# Design review: an antibody Fv against an actinomycete glyoxalase-family protein

The binder covers a patch of strands and neighbouring loops on a glyoxalase/bleomycin resistance protein/dioxygenase from Actinomycetota. The strands present nonpolar side chains among polar and charged ones, and the loops carry two arginines.

Target sequence: MPRFHHANLGMPPGLDEREGAFLVGVLGYRKLVPPAELVGRAQWYEADDGSQIHLSVDPDHRPAARAHTAIEVDDGVEGRLDTAGVPYRSANAGDLVVIFCDDPAGNHWELRRPLSR

Starting design: VH: QVQLVQSGAEVKKPGASVKVSCKASGYTFTSYEIHWVRQAPGQGLEWMGYIDPEDGDTKYNEKFKGKATMTSDTSASTAYMELSSLRSDDTAVYYCARPMNPLMVFDYWGQGTTVTVSS VL: DIVMTQSPSTLSASVGDRVTITCKASQSIGTDLAWYQQKPGKAPKLLISDTILTWSGVPSRFSGSGSGTEFTLTISSLQPDDFATYFCQQTDDDEATFGQGTKLEIK

Structure prediction before any mutation:
Amino acid sequence: MPRFHHANLGMPPGLDEREGAFLVGVLGYRKLVPPAELVGRAQWYEADDGSQIHLSVDPDHRPAARAHTAIEVDDGVEGRLDTAGVPYRSANAGDLVVIFCDDPAGNHWELRRPLSR
Amino acid sequence: QVQLVQSGAEVKKPGASVKVSCKASGYTFTSYEIHWVRQAPGQGLEWMGYIDPEDGDTKYNEKFKGKATMTSDTSASTAYMELSSLRSDDTAVYYCARPMNPLMVFDYWGQGTTVTVSS
Amino acid sequence: DIVMTQSPSTLSASVGDRVTITCKASQSIGTDLAWYQQKPGKAPKLLISDTILTWSGVPSRFSGSGSGTEFTLTISSLQPDDFATYFCQQTDDDEATFGQGTKLEIK
């Protein structure tokens, strides 16, 4: 029975702090300590359900134009995107809101939440 | 704020060429394709093709192969489309547009460049 | 090689009317369809993607439905600002194929 464990995304060197501010401050992940042999080369983040996002430092990072990561988020996400100055576009279908934005490394994100009243 | 700003209107004679520019701002230029769409007077929208600025890869609608050449200059965050051997039926408004990843939809359009080909 | 066909080509209606515009695909595209509004001299404006996703800034009177080969854009109560040309676009492959357009005119 497959169960989601983690996805690995790339980032160029020098974006560690900005990616962390995005994943923790905007998306709501909590930062983990990676294995000692990966310190300085990777950053790990965990959601409440135990699933993870891993960031690998890659000087040649080239985000795919159409690949993306989709996650469920809380009602506060737009406010946090606004405060962080992250551009986004939103759409809705019934009681689902879908938000599209990029992280500092250019990776594409789809954020999904219930429509607020 | 994402913007696509195109070069100004052009009037050309048959047989000439024209190069339309599309300057992008407010996002990472190499993370998105730039598509070109034409609209002849009183007609619908016609997709011409795209360029991926990251590696220069292009795809053309068959109708425009040999007519259009799409390039980009990543240092200037600018895409270009050159039309060669102009004919009167190349008279149209030419738009650049950026897809809204991951969707193949265009929420960001340039203002359009009118190319008029007349004797 | 997907062909998109809109009907009607021209639609006359009055403010307050419920109007529908139909788009047919030559093969199944699932729900991979977008709708655009275009006013004279302006670039197209994205209204709806994935058949039913209504983008922010688009009035709630606009809605989409359909799947497979037949799709509908509905304006529930027509307003003066809605008189424009509407295009559907398939999003199922690498090529952005548009329908020929439907001009919505004041009656």

All structures and effects on binding here are computational predictions, not measurements. HC and LC mark the binder's heavy and light chains, each numbered sequentially, and residues with neither label belong to the target.

At the start, the third HC loop lies across Arg89, Phe100 and His108, while the second LC loop follows the strand from Arg89 to Ala93. Acidic binder residues pair with Arg62, Arg66 and Arg89. Each mutant is made from, and compared with, the best design so far, called the working design.

## 1. HC E54D + HC L103I

The HC E54D + HC L103I mutant is predicted to bind about as strongly as the starting design. The shorter HC Asp54 keeps the salt bridge and packing with Arg62 and adds a hydrogen bond from its backbone. Neither side chain at HC 103 makes steady contact. Both changes conserve the chemistry, and neither is kept.

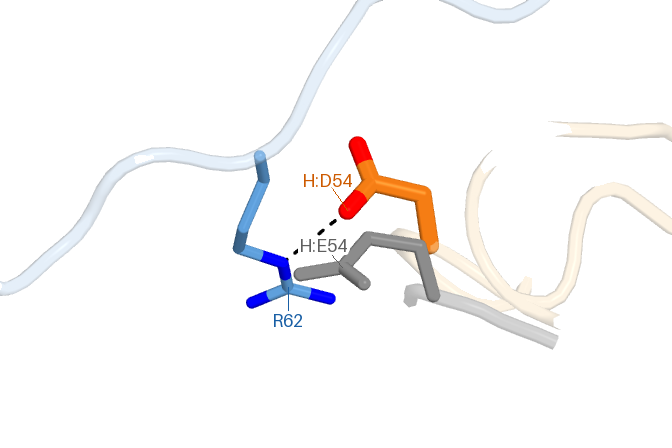
HC E54D beside Arg62, with the old side chain gray, the new one orange and the target blue. Each close-up shows one of several predicted models, with close polar atoms joined by dashes; the discussion ignores those that don't recur across predictions.

## 2. HC N101R + LC T54I

The complex with HC N101R + LC T54I is expected to be tighter. HC Arg101 rests against Ala65 and His108 without the asparagine's hydrogen bonds, and LC Ile54 keeps the main-chain bond to Asn92. Arg66 loses its salt bridge to HC Glu33 but gains contact with HC Pro102 and the backbones of LC Thr91 and LC Asp93. HC Tyr32 loses its packing. Neither change can be credited alone, and both enter the working design.

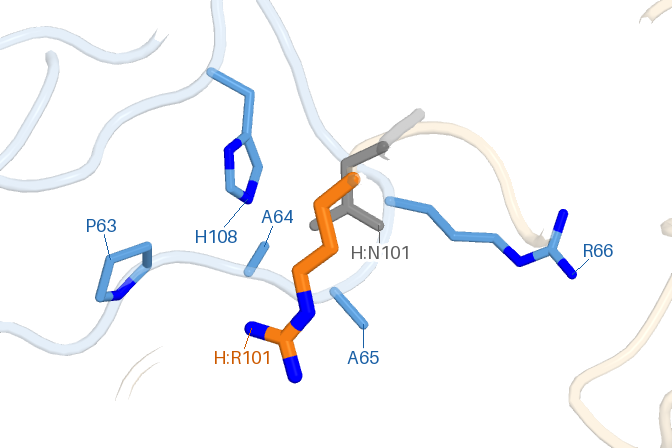
HC N101R with Ala65, Arg66 and His108.

## 3. HC E54K + HC M100Y

HC E54K + HC M100Y produces weaker predicted binding and is dropped. HC Lys54 still touches Arg62, but now brings a like charge. HC Tyr100 keeps the methionine's contact with Phe100 and loses Arg89, while HC Arg101 leaves His108 and HC Pro102 leaves Phe100. Charge repulsion, a rigid ring disturbing the loop, or both could be responsible.

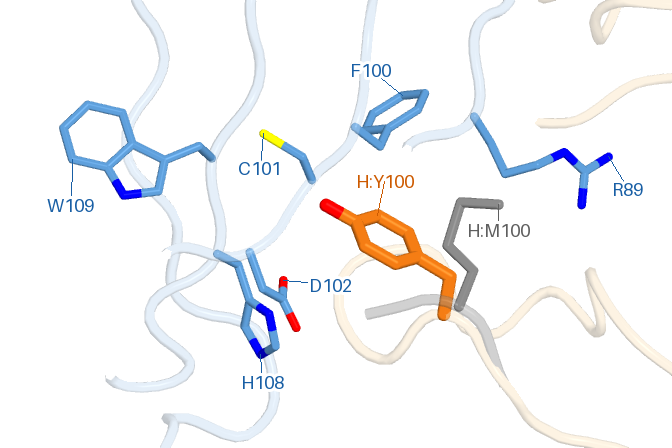
HC M100Y with Arg89, Phe100, Asp102 and His108.

## 4. LC W55M + LC D92Y

Carrying LC W55M + LC D92Y, the Fv is predicted to be a stronger binder, and it becomes the working design. LC Trp55 covers Arg89, Ser90, Ala91 and Phe100, whereas methionine reaches only Arg89 and Ala91. LC Ser56 now settles against Ser90, and LC 92 only grazes Arg66 before and after. A flexible side chain may let the loop sit closer to the strand, though neither change is tested alone.

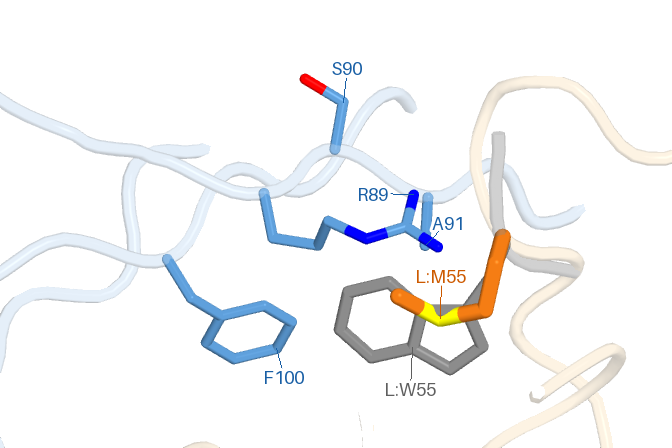
LC W55M with Arg89, Ser90, Ala91 and Phe100.

## 5. HC P99K + HC R101N

With HC P99K + HC R101N, predicted target engagement improves, and both changes are carried forward. HC Lys99 brushes Ala65, where proline has no steady contact. The restored HC Asn101 keeps His108 but gives up the arginine's packing on Ala65. HC Pro102 gains His108, and HC Tyr32 loses its hydrogen bond to Asp102. Removing a proline may let the loop seat better, but the contacts do not settle the cause.

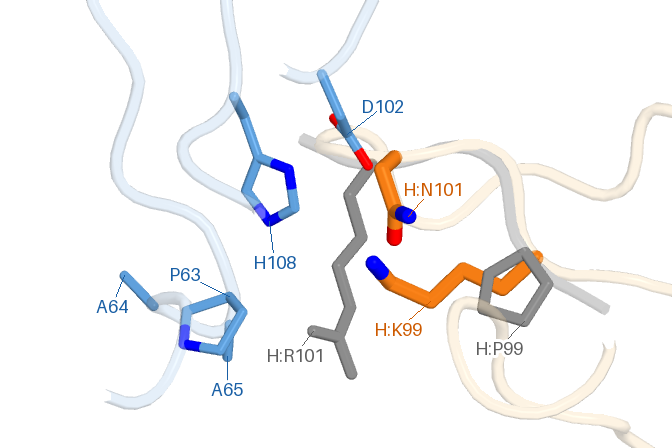
HC P99K + HC R101N with Ala65, Asp102 and His108.

## 6. HC D107F + LC L53I

The HC D107F + LC L53I mutant is predicted to bind far less strongly and is discarded. It has no reliable modelled placement, so only the old contacts offer clues. Phenylalanine cannot replace the salt bridge from HC Asp107 to Arg89, and isoleucine, branched nearer the backbone, may fit Val98 and Phe100 less well than LC Leu53.

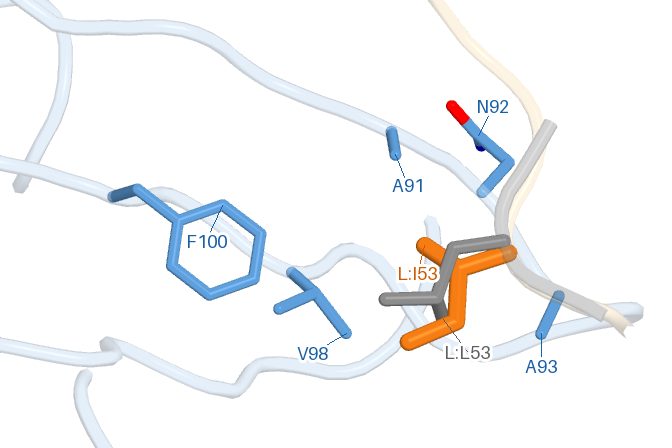
LC L53I laid onto the working design's pose, near Ala93, Val98 and Phe100.

## 7. HC L103F + LC I52P

The complex with HC L103F + LC I52P is expected to be much looser, so the working design stands. HC Leu103 by now lies against Phe100, as does its replacement. LC Ile52 packs against Ala93, but proline only skims Asn92 and Ala93. Proline may distort that loop, or the larger ring may fit poorly. A new hydrogen bond from HC Asn101 to Asp102 does not compensate.

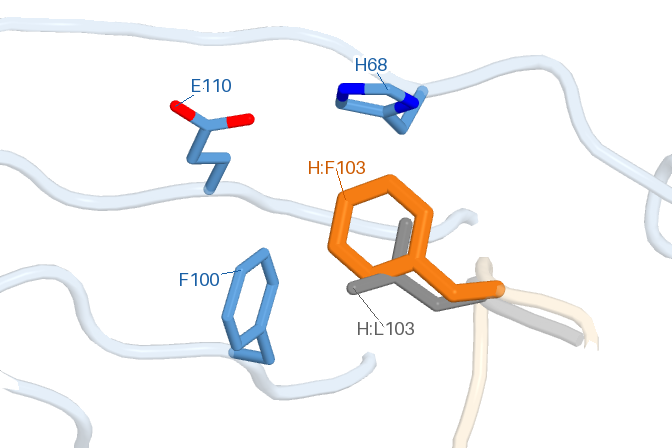
HC L103F with His68, Phe100 and Glu110.

## 8. HC P102S + LC I54Q

HC P102S + LC I54Q produces far weaker predicted binding and is not kept. The Fv can no longer be placed with confidence. HC Pro102 nests among Arg66, His68, Phe100 and His108, and serine offers neither its nonpolar ring nor its rigidity. That seems the likelier cause, since LC Ile54 bonds to Asn92 through its backbone, but the glutamine may contribute.

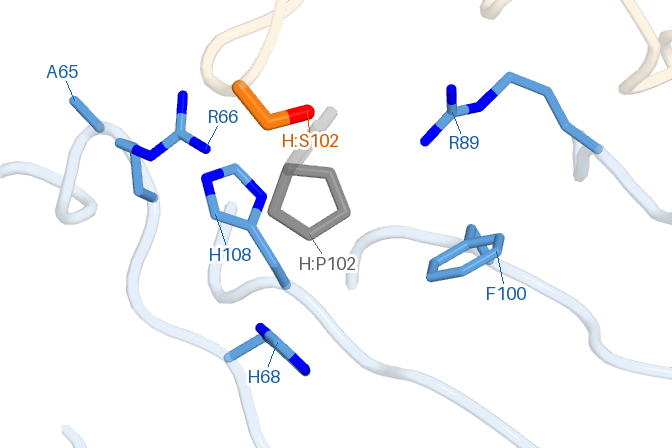
HC P102S with Arg66, His68, Phe100 and His108.

## 9. LC Y92L + LC D93S

Carrying LC Y92L + LC D93S, the Fv is predicted to bind much like the working design, which stays. The backbone of LC Tyr92 now hydrogen-bonds to Arg66, and leucine preserves this. LC Ser93 adds a similar bond where aspartate hardly touches, and HC Asn101 gains one to Asp102. Contact through the main chain may explain why these side chains can vary.

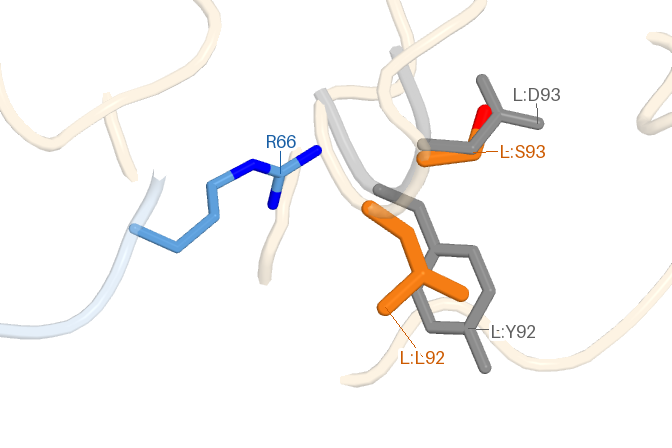
LC Y92L + LC D93S beside Arg66.

## 10. HC N101F + LC M55N

With HC N101F + LC M55N, predicted engagement falls sharply, and both changes are dropped. No trustworthy bound arrangement emerges. In the working design, HC Asn101 lies against His108 and LC Met55 against Arg89. A rigid phenyl ring may crowd the first site, while a short polar amide may cover the arginine's hydrocarbon stem poorly.

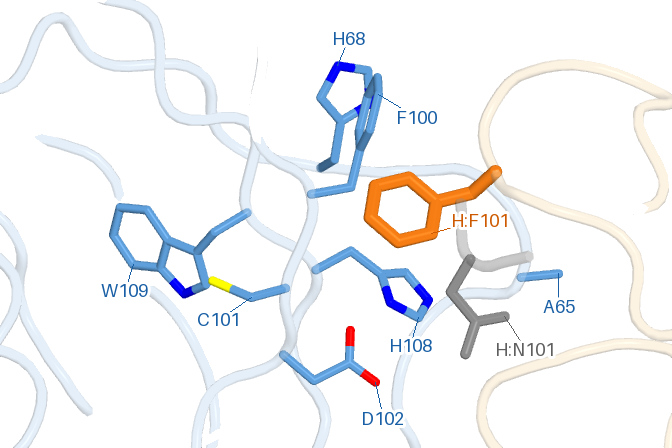
HC N101F with Ala65, Phe100, Asp102 and His108.

## 11. HC L103I + LC M55W

The HC L103I + LC M55W mutant is predicted to bind less strongly and is set aside. HC Ile103 keeps the leucine's contact with Phe100. LC Trp55 reaches Ser90, Ala91 and Phe100 as well as Arg89, the methionine's only partner at this stage. Coverage grows, so the contacts do not explain the loss.

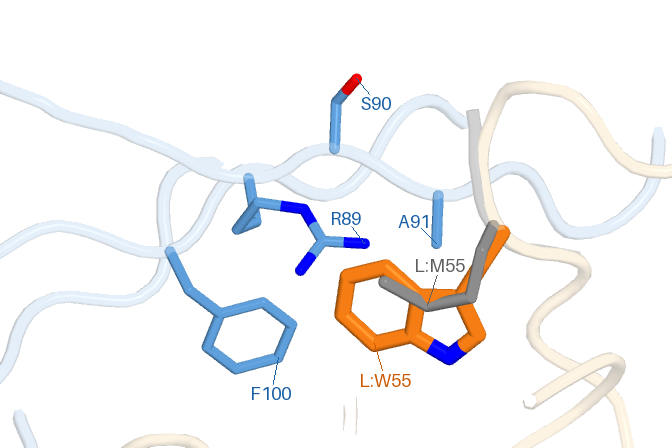
LC M55W with Arg89, Ser90, Ala91 and Phe100.

## 12. HC D57E + LC M55W

The complex with HC D57E + LC M55W is expected to be about as tight as with the working design, which is retained. Neither acid at HC 57 touches the target steadily, and LC Trp55 again extends beyond Arg89 to Ser90, Ala91 and Phe100. Tryptophan thus shows no evident advantage, but may not account for the previous mutant's loss by itself.

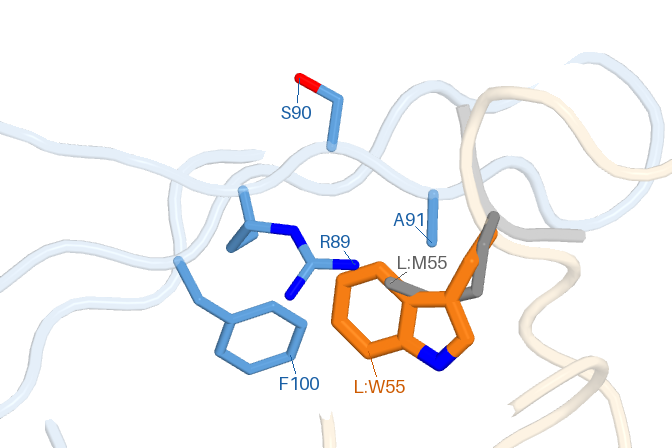
LC M55W beside Phe100 and the strand from Arg89 to Ala91.

## 13. HC D107W + HC Y108Q

HC D107W + HC Y108Q produces weaker predicted binding and is rejected. HC Trp107 lies against Tyr88 and Arg89 but cannot form the aspartate's salt bridge, and HC Gln108 loses the tyrosine's packing on Arg89. HC Tyr32 regains its bond to Asp102. Both changes remove an interaction with Arg89, which plausibly explains the decline.

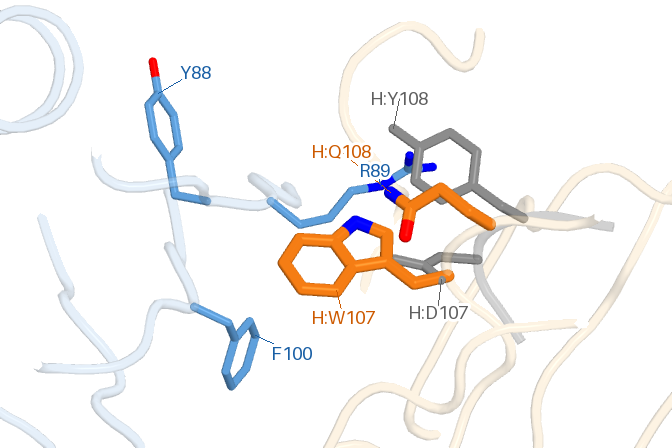
HC D107W + HC Y108Q with Tyr88, Arg89 and Phe100.

## 14. HC M104D + LC M55F

Carrying HC M104D + LC M55F, the Fv is predicted to be a much weaker binder, and neither change is kept. HC Asp104 forms a salt bridge with Arg66, which methionine only grazes, and LC Phe55 touches Ala91 as well as Arg89. However, Arg66 loses its bonds to the backbones of LC Thr91 and LC Tyr92, and Arg89 loses its salt bridge to HC Asp107. The new contacts appear to displace more useful ones.

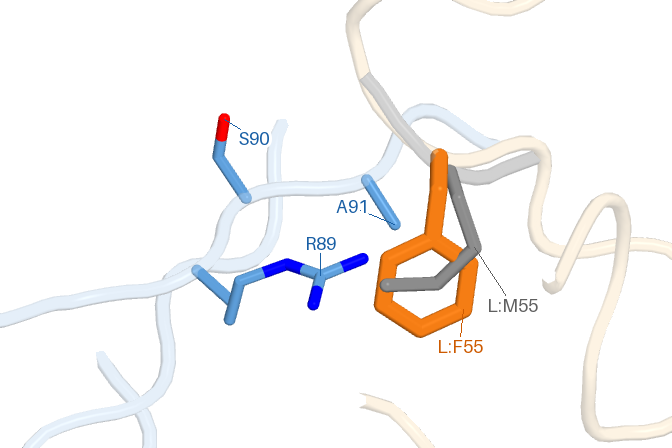
LC M55F with Arg89, Ser90 and Ala91.

## 15. HC M104G + HC D107E

With HC M104G + HC D107E, predicted engagement is comparable, and the working design is unchanged. HC Gly104 gives up only a glancing contact with Arg66. HC Glu107 preserves both the packing and the salt bridge with Arg89, suggesting that a longer acid can serve here.

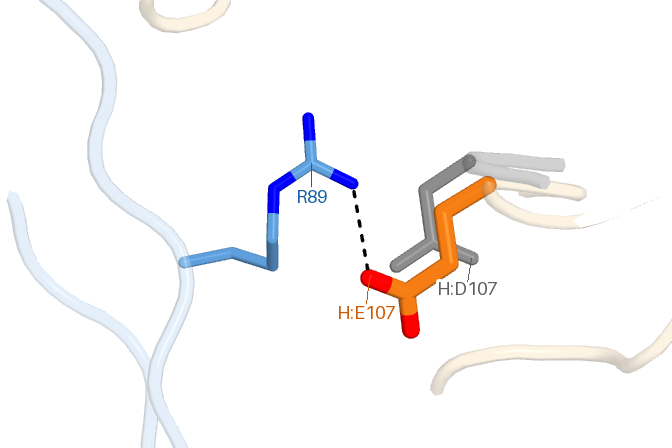
HC D107E beside Arg89.

## 16. HC D107E + LC L53V

The HC D107E + LC L53V mutant is predicted to bind far less strongly and is discarded. Its position on the target is too uncertain to assign contacts. Since HC Glu107 still pairs with Arg89 in the previous mutant, suspicion falls on LC Val53, which may be too short to reach Val98 and Phe100 as leucine does. The glutamate has a different partner change there, so this remains an inference.

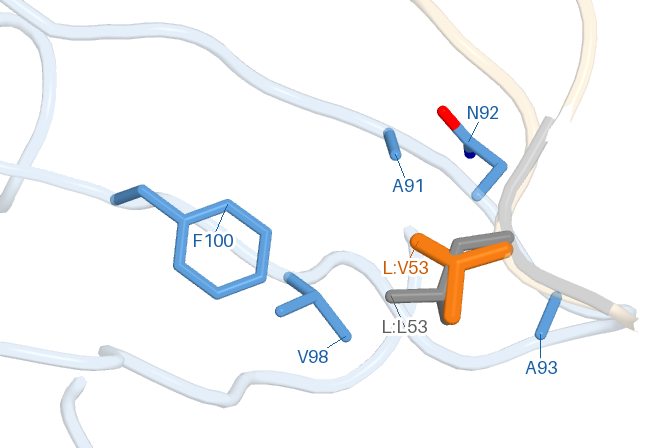
LC L53V laid onto the working design's pose, near Ala93, Val98 and Phe100.

## The resulting design

The best design is mutant 5, which differs from the start by HC P99K + LC T54I + LC W55M + LC D92Y. It is predicted to bind far better than the starting design, with moderate confidence in the modelled interface.

Final design: VH: QVQLVQSGAEVKKPGASVKVSCKASGYTFTSYEIHWVRQAPGQGLEWMGYIDPEDGDTKYNEKFKGKATMTSDTSASTAYMELSSLRSDDTAVYYCARKMNPLMVFDYWGQGTTVTVSS VL: DIVMTQSPSTLSASVGDRVTITCKASQSIGTDLAWYQQKPGKAPKLLISDTILIMSGVPSRFSGSGSGTEFTLTISSLQPDDFATYFCQQTYDDEATFGQGTKLEIK

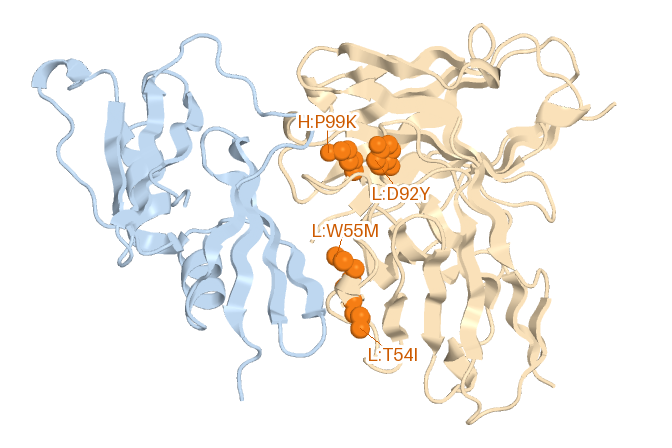
The final complex, with the target pale blue, the binder pale orange and side chains that differ from the start as orange spheres.

## What this target wants

The predictions favor surrounding Arg89 with an acid at HC 107 and packing from HC Met100, HC Tyr108 and LC Met55. The flexible methionine at LC 55 suffices, and aromatic replacements add contacts without evident benefit. HC Arg98 places a like charge near Arg89, with an untested effect.

On the nonpolar patch, they favor HC Pro102 among His68, Phe100 and His108, leucine at HC 103 against Phe100, leucine at LC 53 across Val98 and Phe100, and an aliphatic side chain at LC 52 on Ala93. Backbone hydrogen bonds complete the interface, from LC 54 to Asn92, LC 56 to Ser90, and LC 91 and LC 92 to Arg66. The side chains at LC 92 and LC 93 appear more forgiving.

Because every mutant carries two changes, warnings about single positions are provisional. The predictions argue against removing the acid at HC 107, replacing HC Pro102, putting a beta-branched residue at LC 53 or introducing proline at LC 52. Mutants with new aromatic rings in the third HC loop all fare worse, as does the one that gains a salt bridge to Arg66 while losing the backbone bonds to it.